# Editing a nanobody against a Holdemania PTS EIIA protein

Our target is the PTS EIIA type-4 domain-containing protein from Holdemania: MFKIALASHGSLCRGMRETARLFTQDVSFIQIFPFYEENPESDAEAQLDAWIQDIHEEDVVVMLTDILWGSVNQKIMLKLQNRTNVHIVTGLNLPLLLEMITMEPQSVTPELISEKVKSCRDSIAFMREVTVEFQDGDE

Our starting nanobody, numbered sequentially along its chain, is: EVQLVESGGGLVQPGGSLTLSCAASGFTIDDFNLAWYRQAPGKKRELVAYIDDDGDTDYMKSVKGRFTISRDNAKNSVYLQMNSLRAEDTAVYYCAALGVRRHLPYWGQGTLVTVSS

In silico complex, binder last:
Amino acid sequence: MFKIALASHGSLCRGMRETARLFTQDVSFIQIFPFYEENPESDAEAQLDAWIQDIHEEDVVVMLTDILWGSVNQKIMLKLQNRTNVHIVTGLNLPLLLEMITMEPQSVTPELISEKVKSCRDSIAFMREVTVEFQDGDE
Amino acid sequence: EVQLVESGGGLVQPGGSLTLSCAASGFTIDDFNLAWYRQAPGKKRELVAYIDDDGDTDYMKSVKGRFTISRDNAKNSVYLQMNSLRAEDTAVYYCAALGVRRHLPYWGQGTLVTVSS
């Protein structure tokens, strides 16, 4: 099975899943783990542990975290770093999420993930540096 | 010069204990998250234990309940207490200082722990 999860400080992952509704019909397959919420509806660590128990060897799993070297990223690494069918990517943003949810599960490799990440970094741009040219007429 | 220097490694029998220490110089650890990693021969370097700047800790599953990470900001040091050691804990242990805004951690040179009968 193809499994996608988002883990973040606070409700970032919740907002990302909700925003994805603008781009895809069904986001219920996107699991979220919001840590450090002021008034949490559930125990995110317990939910994460239960979700991990349901990961089987034949699954293809993508786990997105928010901040490289941050506590959420490290918690995910501590639990999943040795699972070869789990692809952990940090630096969650909307372009990255959209790239991950549109992948064909049978095509997912570390090389494809790396290429997607490289492409998504290009979508973070200082617009002063971005050249936007209108095609002048063939005049 | 920024340095992290590990000490306390050595040879120990299964079921034994060791305390690893890591002393930082050239920076203060107060605003850093700290971690211990380990690397066994032929294996990838893996995260073992983590302590954030607020003192909250977490551990990999196989060491939880046996290992304890701690920090002493006044001594600019981080520690790993390792109890109930097993052969599979044999590795070079590295401390790391993780500055989330830096995106580049500082690493120690490592200290060897060998668990053998």
């Amino acid at each position: 099975m193809f499994k996608i999860a988002l883990a973040s400080h606070g409700s970032l992952c919740r907002g990302m899943r909700e925003t994805a509704r603008l781009f895809t019909q069904d986001v219920s397959f996107i699991q979220i783990f919001p840590f450090y919420e002021e008034n949490p509806e559930s125990d995110a660590e317990a939910q994460l542990d239960a979700w991990i128990q349901d990961i089987h060897e034949e699954d293809v799993v993508v786990m997105l975290t928010d901040i490289l070297w941050g506590s959420v990223n490290q918690k995910i690494m501590l639990k999943l770093q040795n699972r070869t069918n789990v692809h952990i990517v940090t630096g969650l943003n909307l372009p990255l999420l959209l790239e991950m949810i549109t992948m064909e599960p049978q095509s997912v490799t570390p090389e494809l993930i790396s290429e997607k990440v490289k492409s998504c970094r290009d979508s973070i741009a200082f617009m002063r540096e971005v050249t936007v040219e209108f095609q002048d007429g063939d005049e | 010069e920024v340095q992290l220097v590990e000490s306390g490694g050595g040879l120990v029998q299964p079921g034994g204990s060791l305390t690893l220490s890591c002393a930082a110089s050239g920076f203060t650890i107060d605003d850093f998250n700290l971690a211990w990693y380990r690397q066994a021969p032929g294996k990838k370097r893996e995260l073992v234990a983590y302590i954030d700047d607020d003192g909250d800790t977490d551990y990999m599953k196989s060491v939880k309940g046996r290992f304890t990470i701690s920090r002493d900001n006044a001594k600019n040091s981080v520690y790993l207490q390792m109890n109930s050691l097993r052969a599979e804990d044999t590795a070079v242990y590295y401390c790391a200082a993780l500055g989330v805004r830096r995106h580049l951690p500082y690493w120690g040179q490592g200290t060897l722990v060998t668990v053998s009968s």

Everything we say about binding comes from evaluating predicted structures, so both structures and outcomes are computed rather than measured.

## 1. D52L and L98F

We begin with D52L in the binder's CDR2 loop and L98F in CDR3, and computed binding holds about level. L52 gains a contact with target S71, while F98 lies against target W69 and Q74, as leucine did. Binder Y50 shifts from target S71 toward K75 and L78, and the salt bridge to K75 passes from binder D58 to D56. Perhaps gains and losses cancel. The starting design remains our template, the running best on which each mutant is built.

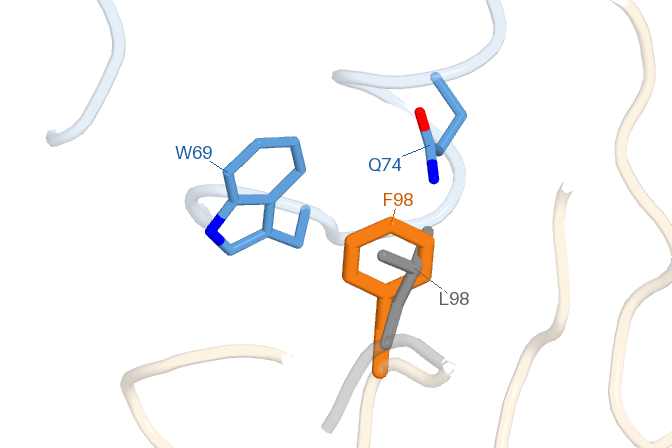
L98F beside target W69 and Q74, with the old side chain gray, the new one orange and target residues blue. These views use one predicted model apiece and draw its polar contacts as dashes; some don't hold up in repeat predictions, and the text doesn't count them.

## 2. F32Y, L98E and H103P

Now take F32Y in CDR1, with L98E and H103P in CDR3. This mutant ranks far lower and cannot be placed reliably on the target. In the template, binder F32 has no stable contact, but L98 rests on target W69 and Q74, and binder H103 makes a backbone hydrogen bond to W69. Charge beside the indole ring may be costly, and proline may distort the loop.

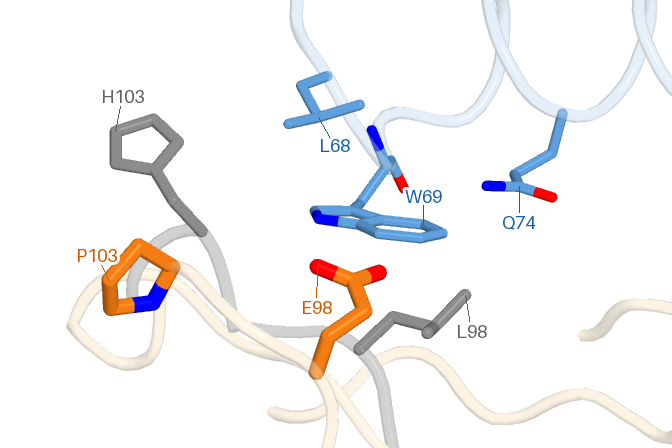
L98E and H103P, overlaid on the template's pose, near target L68, W69 and Q74.

## 3. N33D, Y59R and P105N

With one edit per loop, N33D, Y59R and P105N, computed binding goes down sharply. Binder positions 33 and 59 only graze the target before and after, and N105 still meets target W69. Elsewhere, despite some new contacts, binder Y37 and Y50 lose their hydrogen bonds to target Q74 and S71, which may contribute.

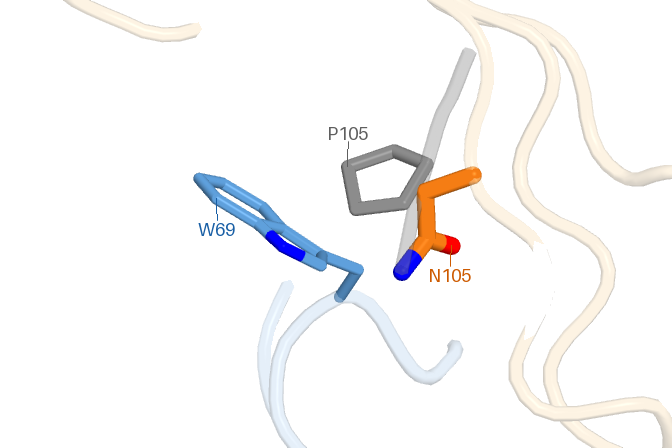
P105N beside target W69, with the old binder overlaid on the new pose.

## 4. Y50Q and V100A

What about Y50Q in CDR2 and V100A in CDR3? We expect a much weaker binder, and no dependable pose emerges. In the template, Y50 covers target S71 and Q74, and binder V100 touches target I67. Both edits shrink a side chain, plausibly removing useful packing surface.

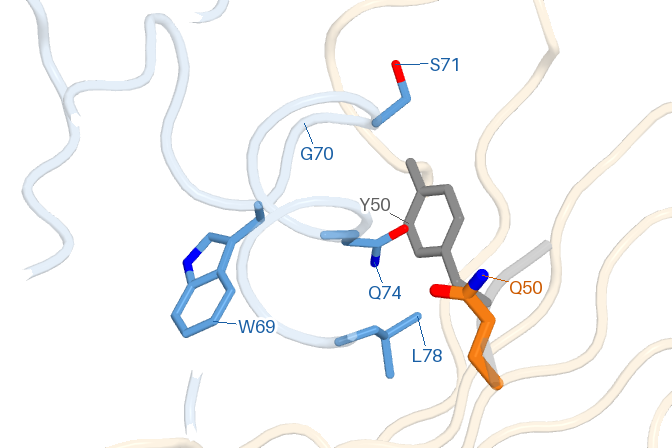
Y50Q among target W69, G70, S71, Q74 and L78.

## 5. N33A and D58Y

The mutant carrying N33A and D58Y ranks lower. Binder D58, in CDR2, sits near the like charge of target E45, but also pairs with K75 and leans on L78. Tyrosine replaces all this with packing against K75. Binder position 33 stops brushing target W69, and CDR3 loses its I67 contact and its hydrogen bond to W69. Any relief from repulsion seems outweighed.

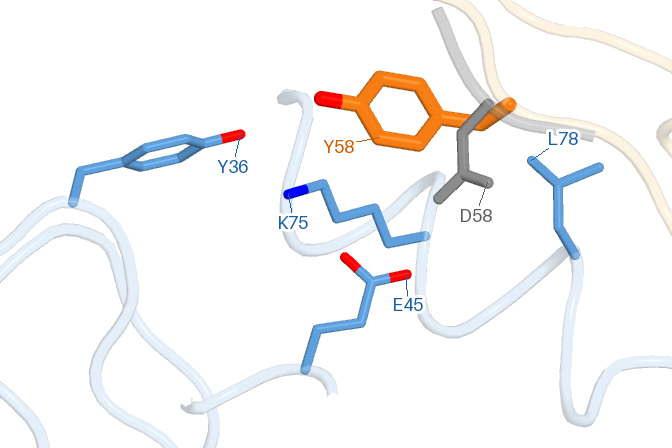
D58Y near target Y36, E45, K75 and L78.

## 6. D58G, L98I and L104I

Next come D58G, L98I and L104I, and computed binding goes down. Glycine gives up the salt bridge to target K75. Binder I98 keeps target W69 but loses Q74, while binder I104 makes no lasting contact. Framework Y37 also trades its hydrogen bond to target Q74 for packing on W69, so the cost may be shared.

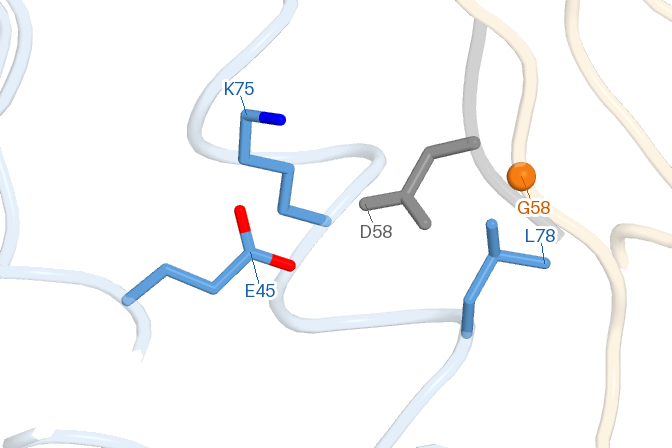
D58G near target E45, K75 and L78.

## 7. Y59V, V100L and P105Y

Combine Y59V, V100L and P105Y, and we get what is expected to be a weaker binder. Position 59 stays peripheral. Binder L100 contacts target W69 and G70 instead of I67, and tyrosine takes over proline's place on W69. Losses elsewhere may matter more, including binder D58's salt bridge and Y50's hydrogen bond.

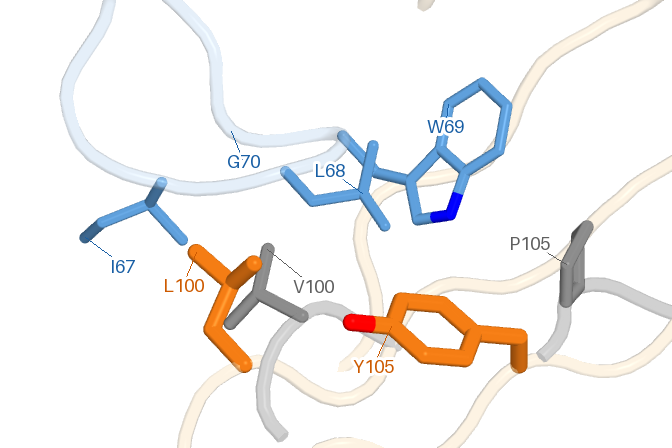
V100L and P105Y beside target I67, L68, W69 and G70.

## 8. Y50H, Y59Q and L98N

Here we have Y50H, Y59Q and L98N. The mutant ranks far lower, with its placement left uncertain. Binder Y59 only skims target L78, so suspicion falls on the other edits, which put smaller, more polar groups where the template presses against target W69, S71 and Q74.

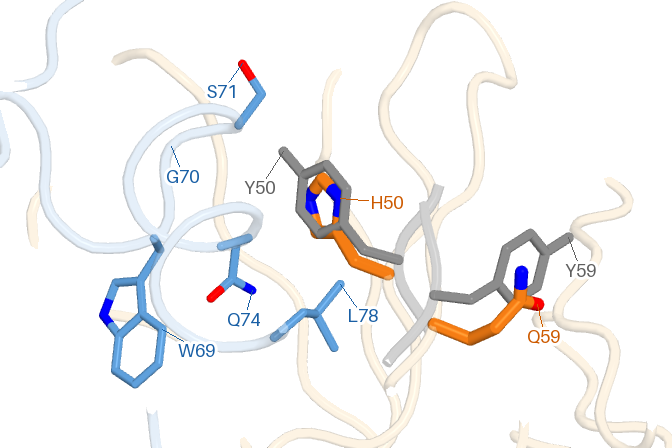
Y50H and Y59Q with target W69, G70, S71, Q74 and L78.

## 9. D52Y and D56E

Within CDR2, D52Y and D56E send computed binding steeply down. Neither aspartate holds a steady target contact in the template, and the mutant has no trustworthy pose, so contacts don't explain this one. Leucine was tolerated at binder position 52; tyrosine might be too bulky.

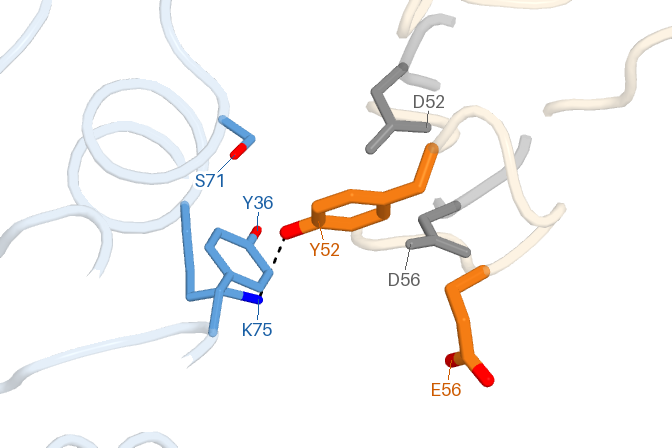
D52Y and D56E near target Y36, S71 and K75.

## 10. Y50Q and H103S

Pair Y50Q with H103S, and a much weaker binder is expected. Again, no convincing complex forms. The template's bond from H103 to target W69 involves backbone, so serine could in principle preserve it. Losing the Y50 ring is the common thread with mutant 4, although neither mutant isolates it.

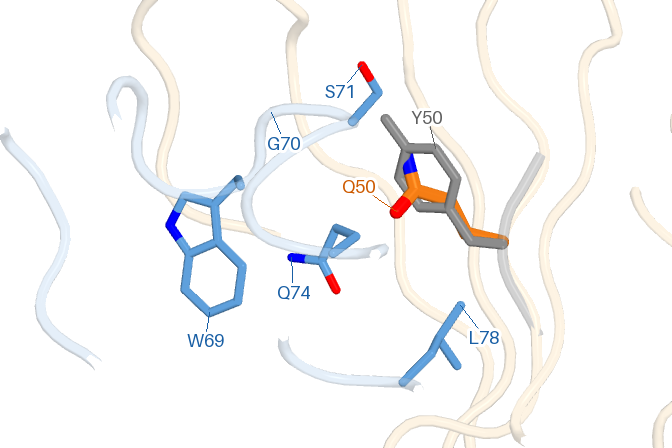
Y50Q, overlaid on the template's pose, with target W69, G70, S71, Q74 and L78.

## 11. D52L, L98F and P105E

Now consider D52L and L98F together with P105E in CDR3. This mutant ranks higher and becomes the template. The contact changes from mutant 1 recur, and since that mutant was level with the start, the comparison singles out P105E in this background. Proline simply rested on target W69. Glutamate keeps that packing and adds a hydrogen bond, presumably accepting it from the indole NH.

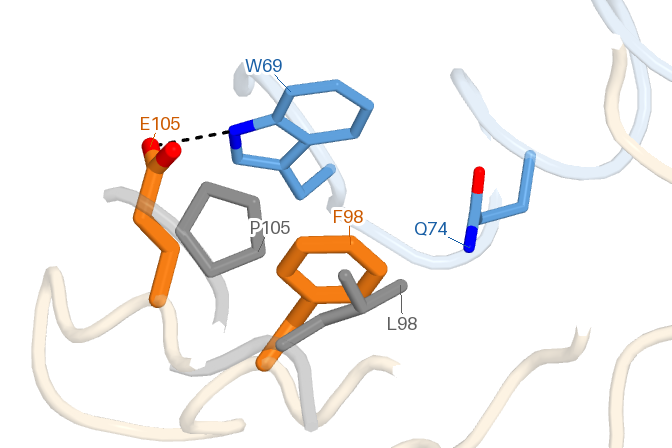
L98F and P105E beside target W69 and Q74.

## 12. Y50W, Y59T and E105Y

With Y50W, Y59T and E105Y, computed binding goes down a long way. Binder W50 covers target Q74, K75 and L78 as tyrosine did, and binder position 59 remains marginal. But Y105 touches target W69 without glutamate's hydrogen bond, a likely contributor, and binder D56 loses its salt bridge to target K75.

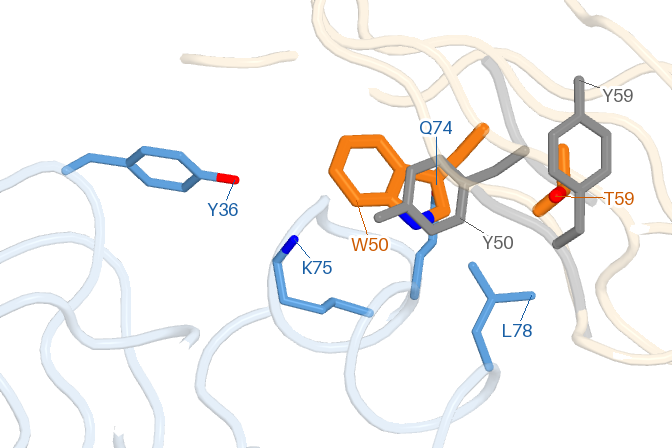
Y50W and Y59T near target Y36, Q74, K75 and L78.

## 13. N33T and R101I

N33T in CDR1 and R101I in CDR3 give what is expected to be a stronger binder, and both enter the template. Binder position 33 merely grazes target Q74 instead of S71, and position 101 has no stable contact either way. The effect may be indirect: binder V100 now lies against target I67 and W69, while binder D58 takes back the K75 salt bridge from D56.

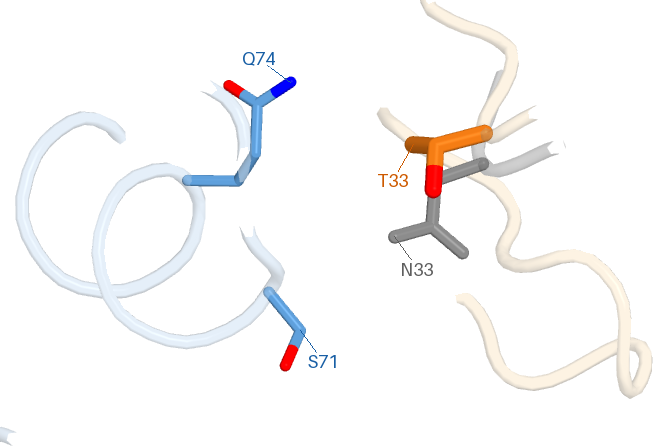
N33T near target S71 and Q74.

## 14. Y50D and F98E

Suppose we make Y50D and F98E. The result ranks far lower and lacks a reliable pose. In the template, Y50 rests on target Q74 and L78 and hydrogen-bonds to K75, while binder F98 covers target W69. Carboxylates offer little nonpolar surface and are costly to bury, which probably makes them poor substitutes here.

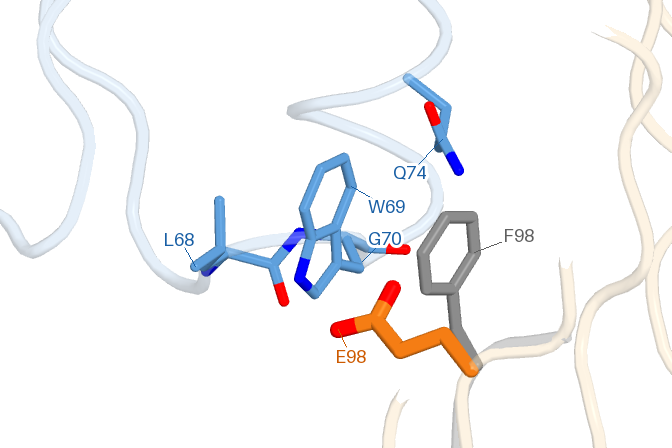
F98E, overlaid on the template's pose, with target L68, W69, G70 and Q74.

## 15. F98L and E105P

F98L and E105P restore two starting residues, and computed binding goes down markedly. Both still touch target W69, but glutamate's hydrogen bond disappears, which fits our reading of mutant 11. Binder V100 also loses target W69 and G70, and binder D58 loses its salt bridge.

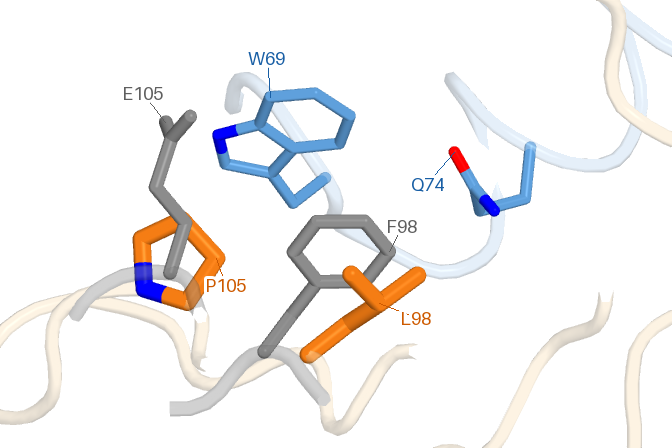
F98L and E105P beside target W69 and Q74.

## 16. T33N and G99D

T33N reverses a CDR1 edit, and G99D changes CDR3. This mutant ranks higher and becomes the template. Binder position 33 now brushes target W69 rather than Q74, position 99 still has no steady contact, and binder V100 loses target G70. These contacts don't explain the gain. Replacing glycine might steady the loop, but we cannot separate the two edits.

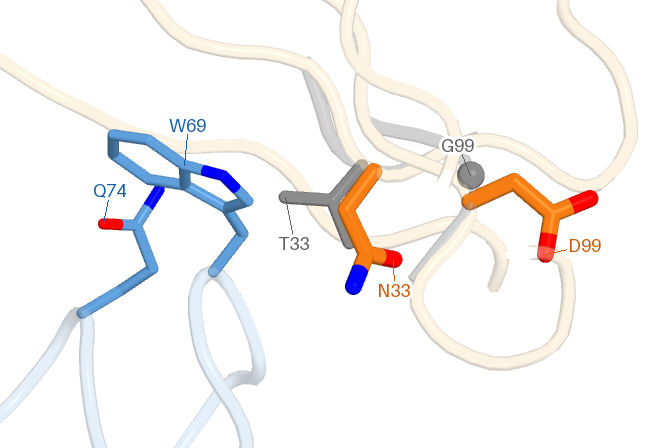
T33N and G99D near target W69 and Q74.

## What this target wants

Mutant 16 is our best design. It carries D52L, L98F, G99D, R101I and P105E, and ranks far higher than the start, with a confidently predicted interface.

Its sequence is: EVQLVESGGGLVQPGGSLTLSCAASGFTIDDFNLAWYRQAPGKKRELVAYILDDGDTDYMKSVKGRFTISRDNAKNSVYLQMNSLRAEDTAVYYCAAFDVIRHLEYWGQGTLVTVSS

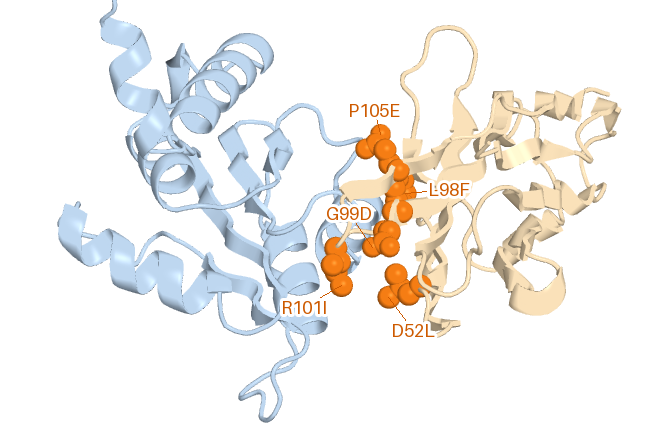
The whole final complex, with the target pale blue, the binder pale orange and side chains that differ from the start as orange spheres.

So what do the predictions favor? First, surround target W69. In the binder, that means a hydrophobic residue such as phenylalanine at 98, valine at 100 reaching target I67 as well, and framework W107. Glutamate at 105, which both packs and hydrogen-bonds, is the best-supported single edit.

Second, cover the target helix bearing S71, Q74, K75 and L78. The favored binder uses Y50 for packing and hydrogen bonding, L52 against target S71, and D58 to pair with target K75. Its framework contributes too: Y37 bonds to target Q74, L47 lies on the helix, and K44 and E46 bond to target N82. Binder D99 and I101 accompany gains without steady contacts, so their individual roles remain open.

Finally, the predictions argue against replacing binder Y50, putting polar or charged residues at 98, or giving up the acids at 58 and 105. Each of those warnings rests on mutants with several edits, so treat them as recurring patterns whose individual causes are inferred.